Target, Activator of HSP90 ATPase from Chloroflexota: MIPPAFDGTTRLTVQRTFPAARERVFRAWTQREALIQWFRPEGKGIIISKLEVQVGGSFCFDLADGSDTLVGTYLEIVRPEKLVFTWSSAATNNKETVVTVEFSEHGLVTQVVLTHERFSNKAMRSLHQAGWLSLLDQLDNSYLHHS

Starting minibinder, 73 residues: MKTYIAKVGGYSEKDDKEIELTFKITLDENGNPTAKPLNKLKTKEERKIAEELAKEVIRQERKAYKEARKRLQ

Predicted structure:
Amino acid sequence: MIPPAFDGTTRLTVQRTFPAARERVFRAWTQREALIQWFRPEGKGIIISKLEVQVGGSFCFDLADGSDTLVGTYLEIVRPEKLVFTWSSAATNNKETVVTVEFSEHGLVTQVVLTHERFSNKAMRSLHQAGWLSLLDQLDNSYLHHS
Amino acid sequence: MKTYIAKVGGYSEKDDKEIELTFKITLDENGNPTAKPLNKLKTKEERKIAEELAKEVIRQERKAYKEARKRLQ
Repeated sequence: MIPPAFDGTTRLTVQRTFPAARERVFRAWTQREALIQWFRPEGKGIIISKLEVQVGGSFCFDLADGSDTLVGTYLEIVRPEKLVFTWSSAATNNKETVVTVEFSEHGLVTQVVLTHERFSNKAMRSLHQAGWLSLLDQLDNSYLHHS
Repeated sequence: MKTYIAKVGGYSEKDDKEIELTFKITLDENGNPTAKPLNKLKTKEERKIAEELAKEVIRQERKAYKEARKRLQ
């Protein structure tokens, strides 16, 4: 499935290589118990009120301090190599953006490439780029560090 | 010796746009990675960005591979 045409001007791509099997990295993005451990935007925990990991399913993550709610819908799921989902929050001025996460296994390690697009402006893109880099560090250090 | 593909994102300040590069990663028999861009690079800025991204990719691959090996021992 191809997302609707986006005629905005900004997107980001970030990547991180993890010392874990692809299936384990993929589960970290799709399981409630994993997400609550590592997914801490701005260092804040989340409360997951909805997580339906299937095409057309929705997620709803409330930041634990009540400052924002992250919502989206899964557009594509190819286990264990690809996720595509929409993403909106106050940080996107409640406008829908699209995130693509691709997982590639290389022997003992897994590379994750994350593309986030349809930002309204460059400042919003840069804010989210910094946020994703921090989150990927947390995935490596706080969750996948455990065997 | 192993060879695989890695995608890496970069940003061109000069052109004010996102660049996505594809690297060929080669891991020699001692576990040392190298990275070579496969994209057709048209400008000095693109080549400079590619060099910087290659260094970061190599750093990430080396760190992850070392950690993964420790878990097997």

The site lay across the target's strands around Q15, T17, E102 and H106, and took in the loop residues P19 and L108. The binder met it mainly with its first strand and its helix, while its second strand reached toward target K122. All structures and binding outcomes described here were computed, not measured.

## Variant 1: A6H

Binder A6, in the first strand, only grazed target Q111. The predicted consequence of A6H was a severe impairment of binding. The variant could not be placed reliably on the target, perhaps because there was too little room for a histidine ring.

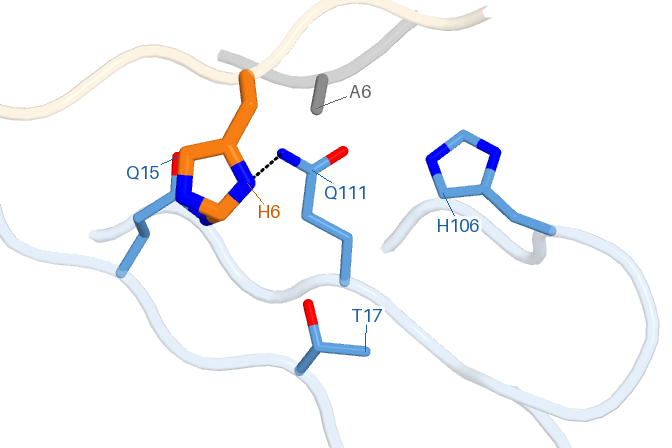
A6H near target Q15, T17, H106 and Q111, with the old side chain in gray, the new one in orange and target residues in blue. Dashes in these pictures mark polar contacts in a single prediction; the text follows the consensus of the predictions, so the two can differ.

## Variant 2: I5T

Binder I5 also just brushed target Q111. Carrying I5T, the modelled complex appeared about as stable as the starting one, so the mutation was not kept. T5 made a backbone hydrogen bond to Q111, while binder Q60 lost its bond to the target's Q15 backbone. The side chain itself seemed to matter little.

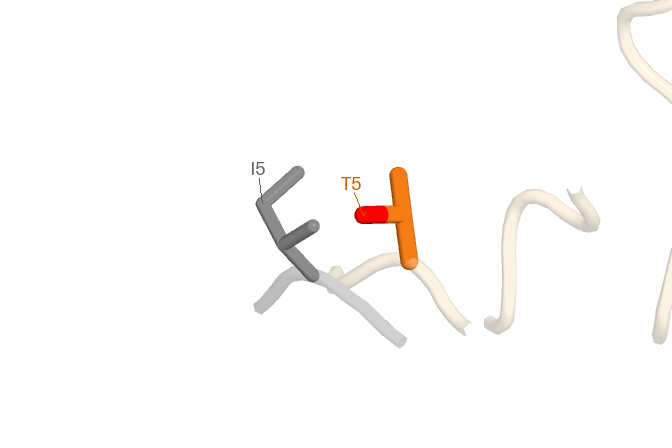
I5T, with no target residue close enough to draw.

## Variant 3: K7E

Binder K7 formed a salt bridge with target E102. Against the starting design, K7E was predicted to lose heavily on binding. No dependable binding pose emerged. Reversing the charge would both remove the bridge and bring like charges together.

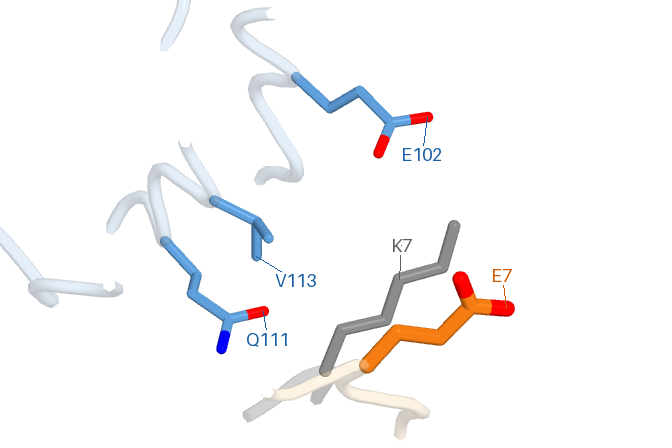
K7E laid onto the earlier design's pose, with target E102, Q111 and V113.

## Variant 4: Q60M

Binder Q60, in the helix, hydrogen-bonded to the backbone of target Q15 and T17 and rested against R16. The Q60M variant was predicted to bind less strongly. M60 still touched R16, but the hydrogen bonds were gone, and binder A64 lost target P19 and V109. Although binder I5 gained a backbone bond to Q111, methionine probably could not replace an amide that paired with the target's strand.

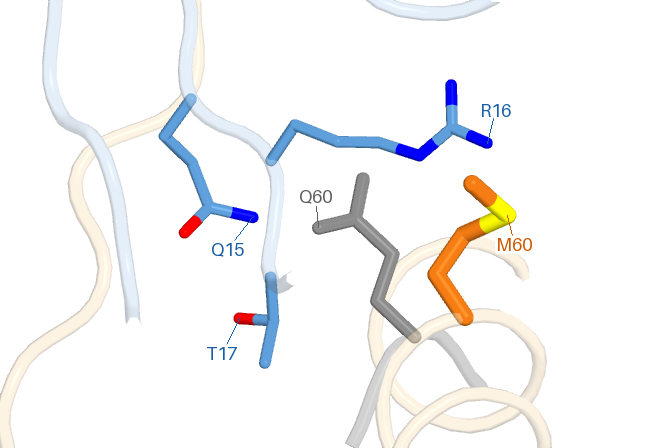
Q60M beside target Q15, R16 and T17.

## Variant 5: A64P

Binder A64 nestled against target T17, F18, P19 and V109. With A64P, computed binding was badly impaired. The placement became uncertain, plausibly because proline, which lacks a backbone NH, distorted the helix where it lay close to the target.

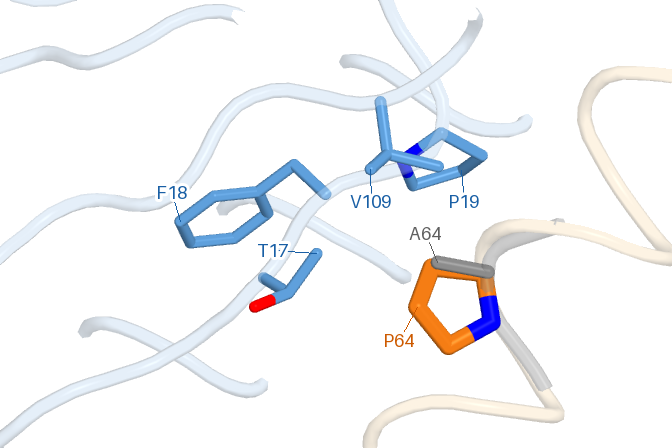
A64P among target T17, F18, P19 and V109.

## Variant 6: I5V

This mutation shortened binder I5, which lay at the fringe of target Q111. The I5V complex was modelled as roughly equal in stability to the starting one, and was not taken further. V5 had no consistent target contact, again suggesting that isoleucine's bulk contributed little.

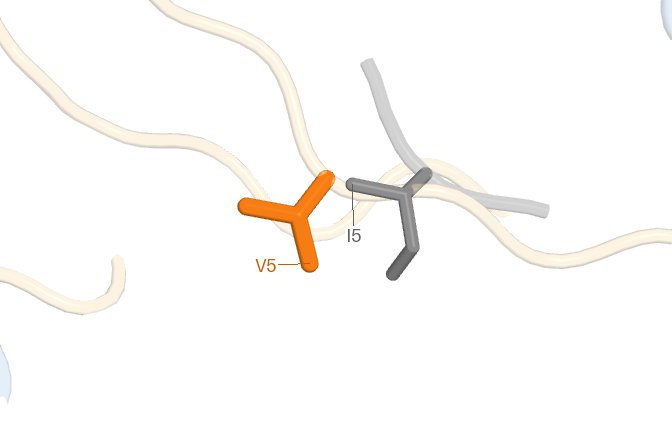
I5V, with no target residue near enough to show.

## Variant 7: K7Q

Here a neutral amide replaced binder K7, the salt-bridge partner of target E102. In the prediction, K7Q lost on binding by a wide margin and had no well-defined pose. Since a neutral residue failed as well as an acidic one, repulsion alone could not explain both results. The positive charge itself was probably needed.

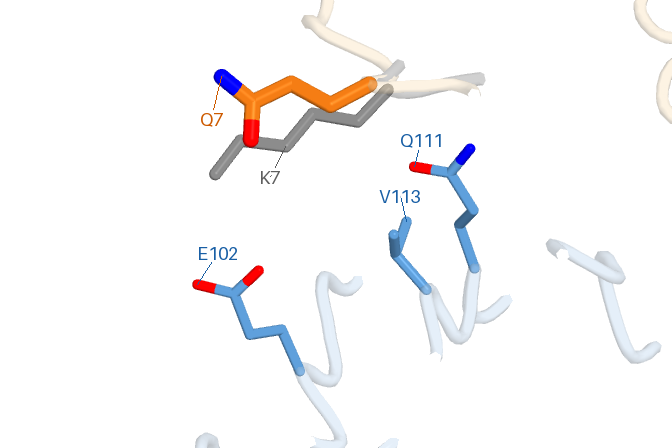
K7Q superposed on the earlier design's pose, with target E102, Q111 and V113.

## Variant 8: E61K

Binder E61, in the helix, lay against target T17 and hydrogen-bonded to it. The E61K variant was expected to bind far less strongly. Its position on the target was unresolved. A lysine side chain cannot accept a hydrogen bond as glutamate does, which may have cost the link to T17.

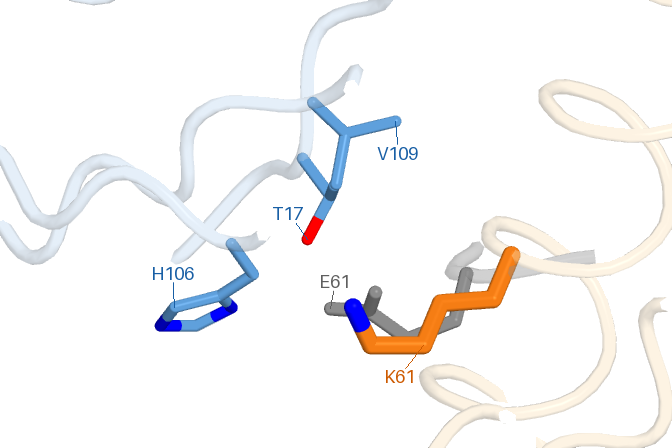
E61K laid onto the earlier design's pose, with target T17, H106 and V109.

## Variant 9: D16Q

Binder D16, in the second strand, touched target K122 and formed a salt bridge with it. D16Q impaired predicted binding, though less than the charge swaps had. It too lacked a trustworthy pose, possibly because neutral glutamine gave up the attraction to K122.

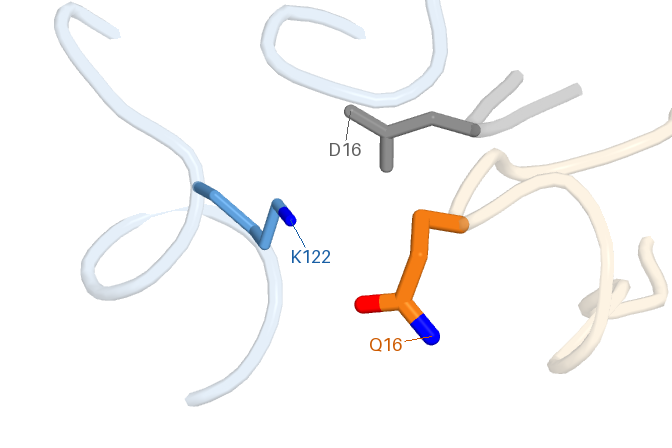
D16Q near target K122.

## Variant 10: E18K

Binder E18, further along that strand, made only glancing contact with target R11 and R125. Carrying E18K, the computed complex appeared much less stable. No convincing arrangement was found. Charges act beyond direct contact, so these arginines may have attracted the glutamate and repelled the lysine.

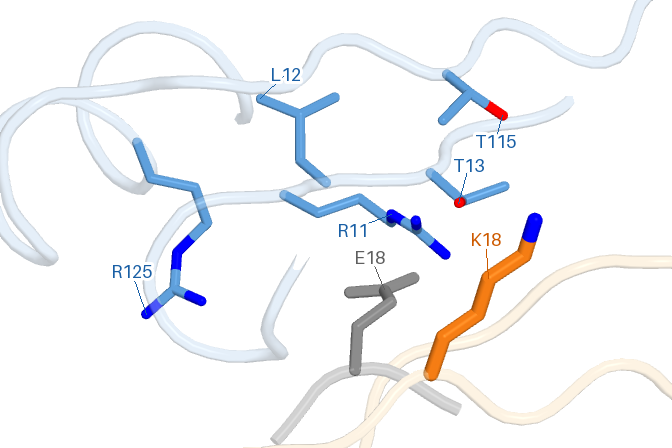
E18K with target R11, L12, T13, T115 and R125.

## Variant 11: A68G

Binder A68, in the helix, sat against target P19 and L108. Against the starting design, A68G was predicted to lose badly on binding. The variant could not be positioned with confidence. Glycine removed a methyl group from a nonpolar contact and may also have loosened the helix.

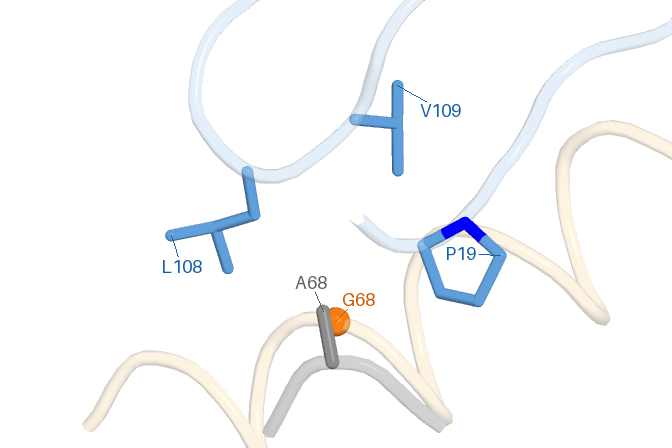
A68G facing target P19, L108 and V109.

## Variant 12: E67R

Binder E67 leaned on target P19. The E67R variant was predicted to bind less strongly. R67 kept P19 and added a salt bridge to target D140 and a hydrogen bond to H145, while binder K2 reached G107. However, binder Q60 lost its bonds to the Q15 and T17 backbone, and A64 left P19. The new contacts may have shifted the helix away from more valuable ones.

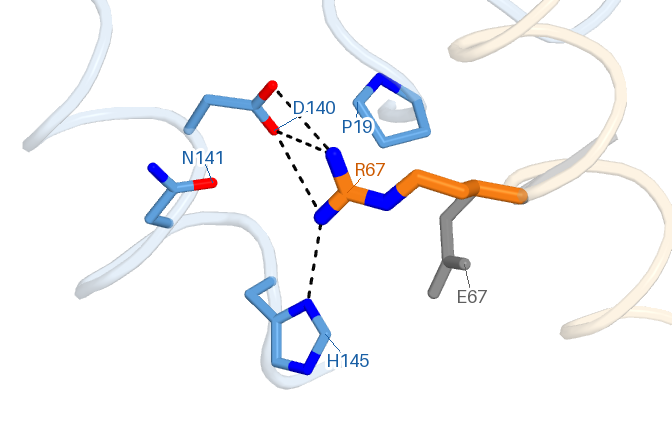
E67R with target P19, D140, N141 and H145.

## Variant 13: Y11W

Binder Y11, in the first strand, skimmed target K122 and R125. Y11W enhanced predicted binding and replaced the starting sequence as the best design so far. W11 lay against target T9, K122 and R125, probably because its larger ring could better cover those long, positively charged side chains. Elsewhere, binder I5 gained a backbone bond to Q111, Y65 traded its L108 contact for a bond to the H106 backbone, and A64 lost P19.

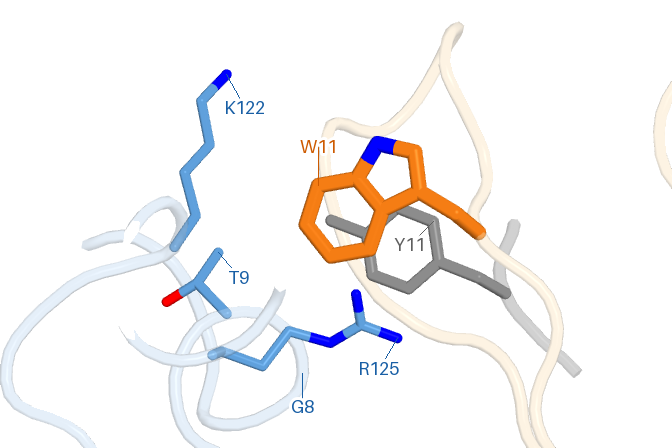
Y11W with target G8, T9, K122 and R125.

## Variant 14: A68E

In the Y11W design, binder A68 still rested on target P19 and L108. With A68E added, the modelled complex appeared far less stable than the best design so far, and the mutation was dropped. E68 touched the same residues, but put a charge against a nonpolar patch. Binder A64 and Y65 regained P19 and L108 respectively, while the bonds to Q111 and H106 disappeared and E67 came near the like-charged target D140. Together with A68G, this suggested a need for a small, nonpolar, helix-friendly residue.

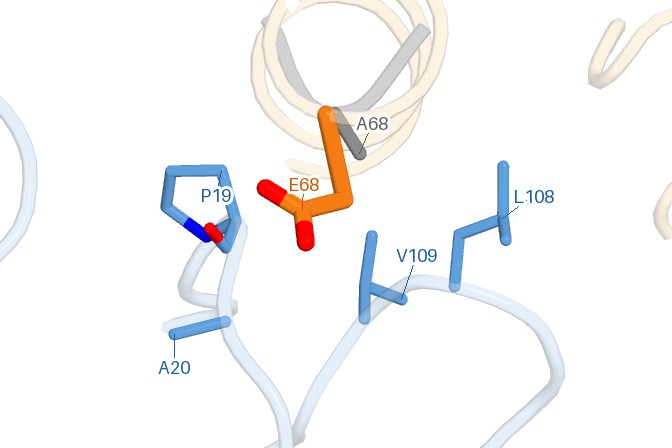
A68E facing target P19, A20, L108 and V109.

## Variant 15: Y65W

Binder Y65 now hydrogen-bonded to the backbone of target H106 and touched V109. Against the best design so far, Y65W was predicted to win on binding, and it was carried forward with Y11W. W65 spread across target H106, G107, L108 and V109. Wider coverage of this loop apparently outweighed losing the hydrogen bond and binder A64's contact with V109.

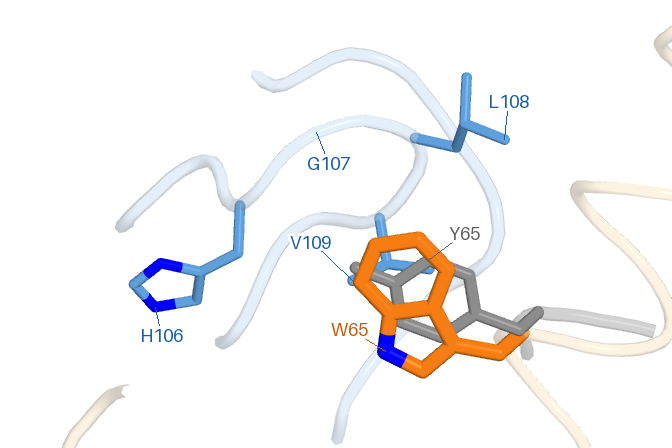
Y65W against target H106, G107, L108 and V109.

## Variant 16: I5K

In the Y11W+Y65W design, binder I5 made a backbone hydrogen bond to target Q111. The I5K variant was predicted to bind more strongly and was kept. K5 retained that bond, binder K7 gained contact with target V113, and D16 lost its salt bridge to K122. These contacts did not clearly explain the gain. The added charge may have helped, since threonine and valine had made little difference, but those were tried in the starting design.

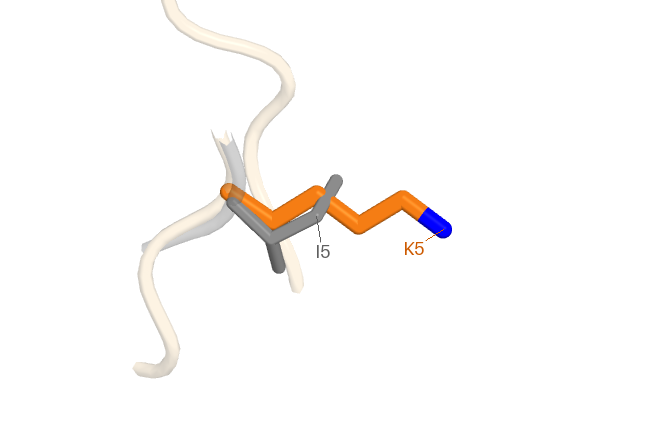
I5K, with no target residue within drawing range.

## What the predictions favor

The best design overall was I5K+Y11W+Y65W: MKTYKAKVGGWSEKDDKEIELTFKITLDENGNPTAKPLNKLKTKEERKIAEELAKEVIRQERKAWKEARKRLQ

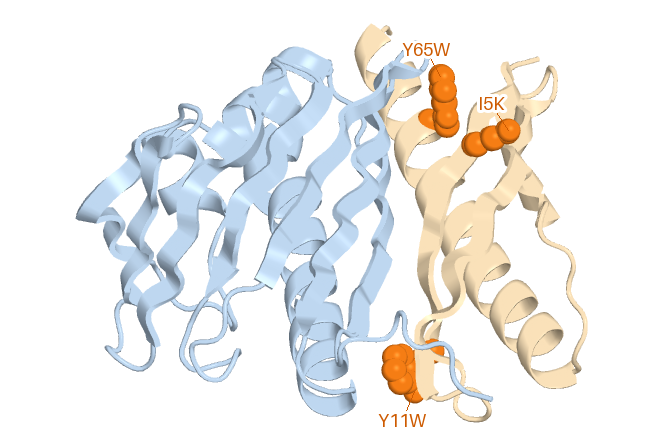
The final complex, with the target in pale blue, the binder in pale orange and the side chains that differ from the start as orange spheres.

This design had a confidently modelled interface and far better predicted binding than the start.

Along the binder's strands, the predictions favor complementary charge: lysine at 7 for target E102, and glutamate at 18, which ended up against target R11, L12 and T13. An acidic partner for target K122 also appears useful, with binder E13 filling that role in the final model. Position 5 binds through its backbone and tolerates several side chains, with lysine favored in the final design.

Along the helix, the predictions favor glutamine at 60 and glutamate at 61 for hydrogen bonds to the target's Q15 to T17 stretch. Alanine suits 64 and 68, where the helix lies close to target T17, P19 and L108. Tryptophan is favored over tyrosine at 11, against target K122 and R125, and at 65, against the H106 to V109 loop.

The changes to avoid are histidine at 6, loss of the positive charge at 7, glutamine at 16, lysine at 18 or 61, methionine at 60, proline at 64, and glycine or glutamate at 68. Arginine at 67 is also disfavored, showing that a new salt bridge can come with weaker predicted binding when established hydrogen bonds are lost.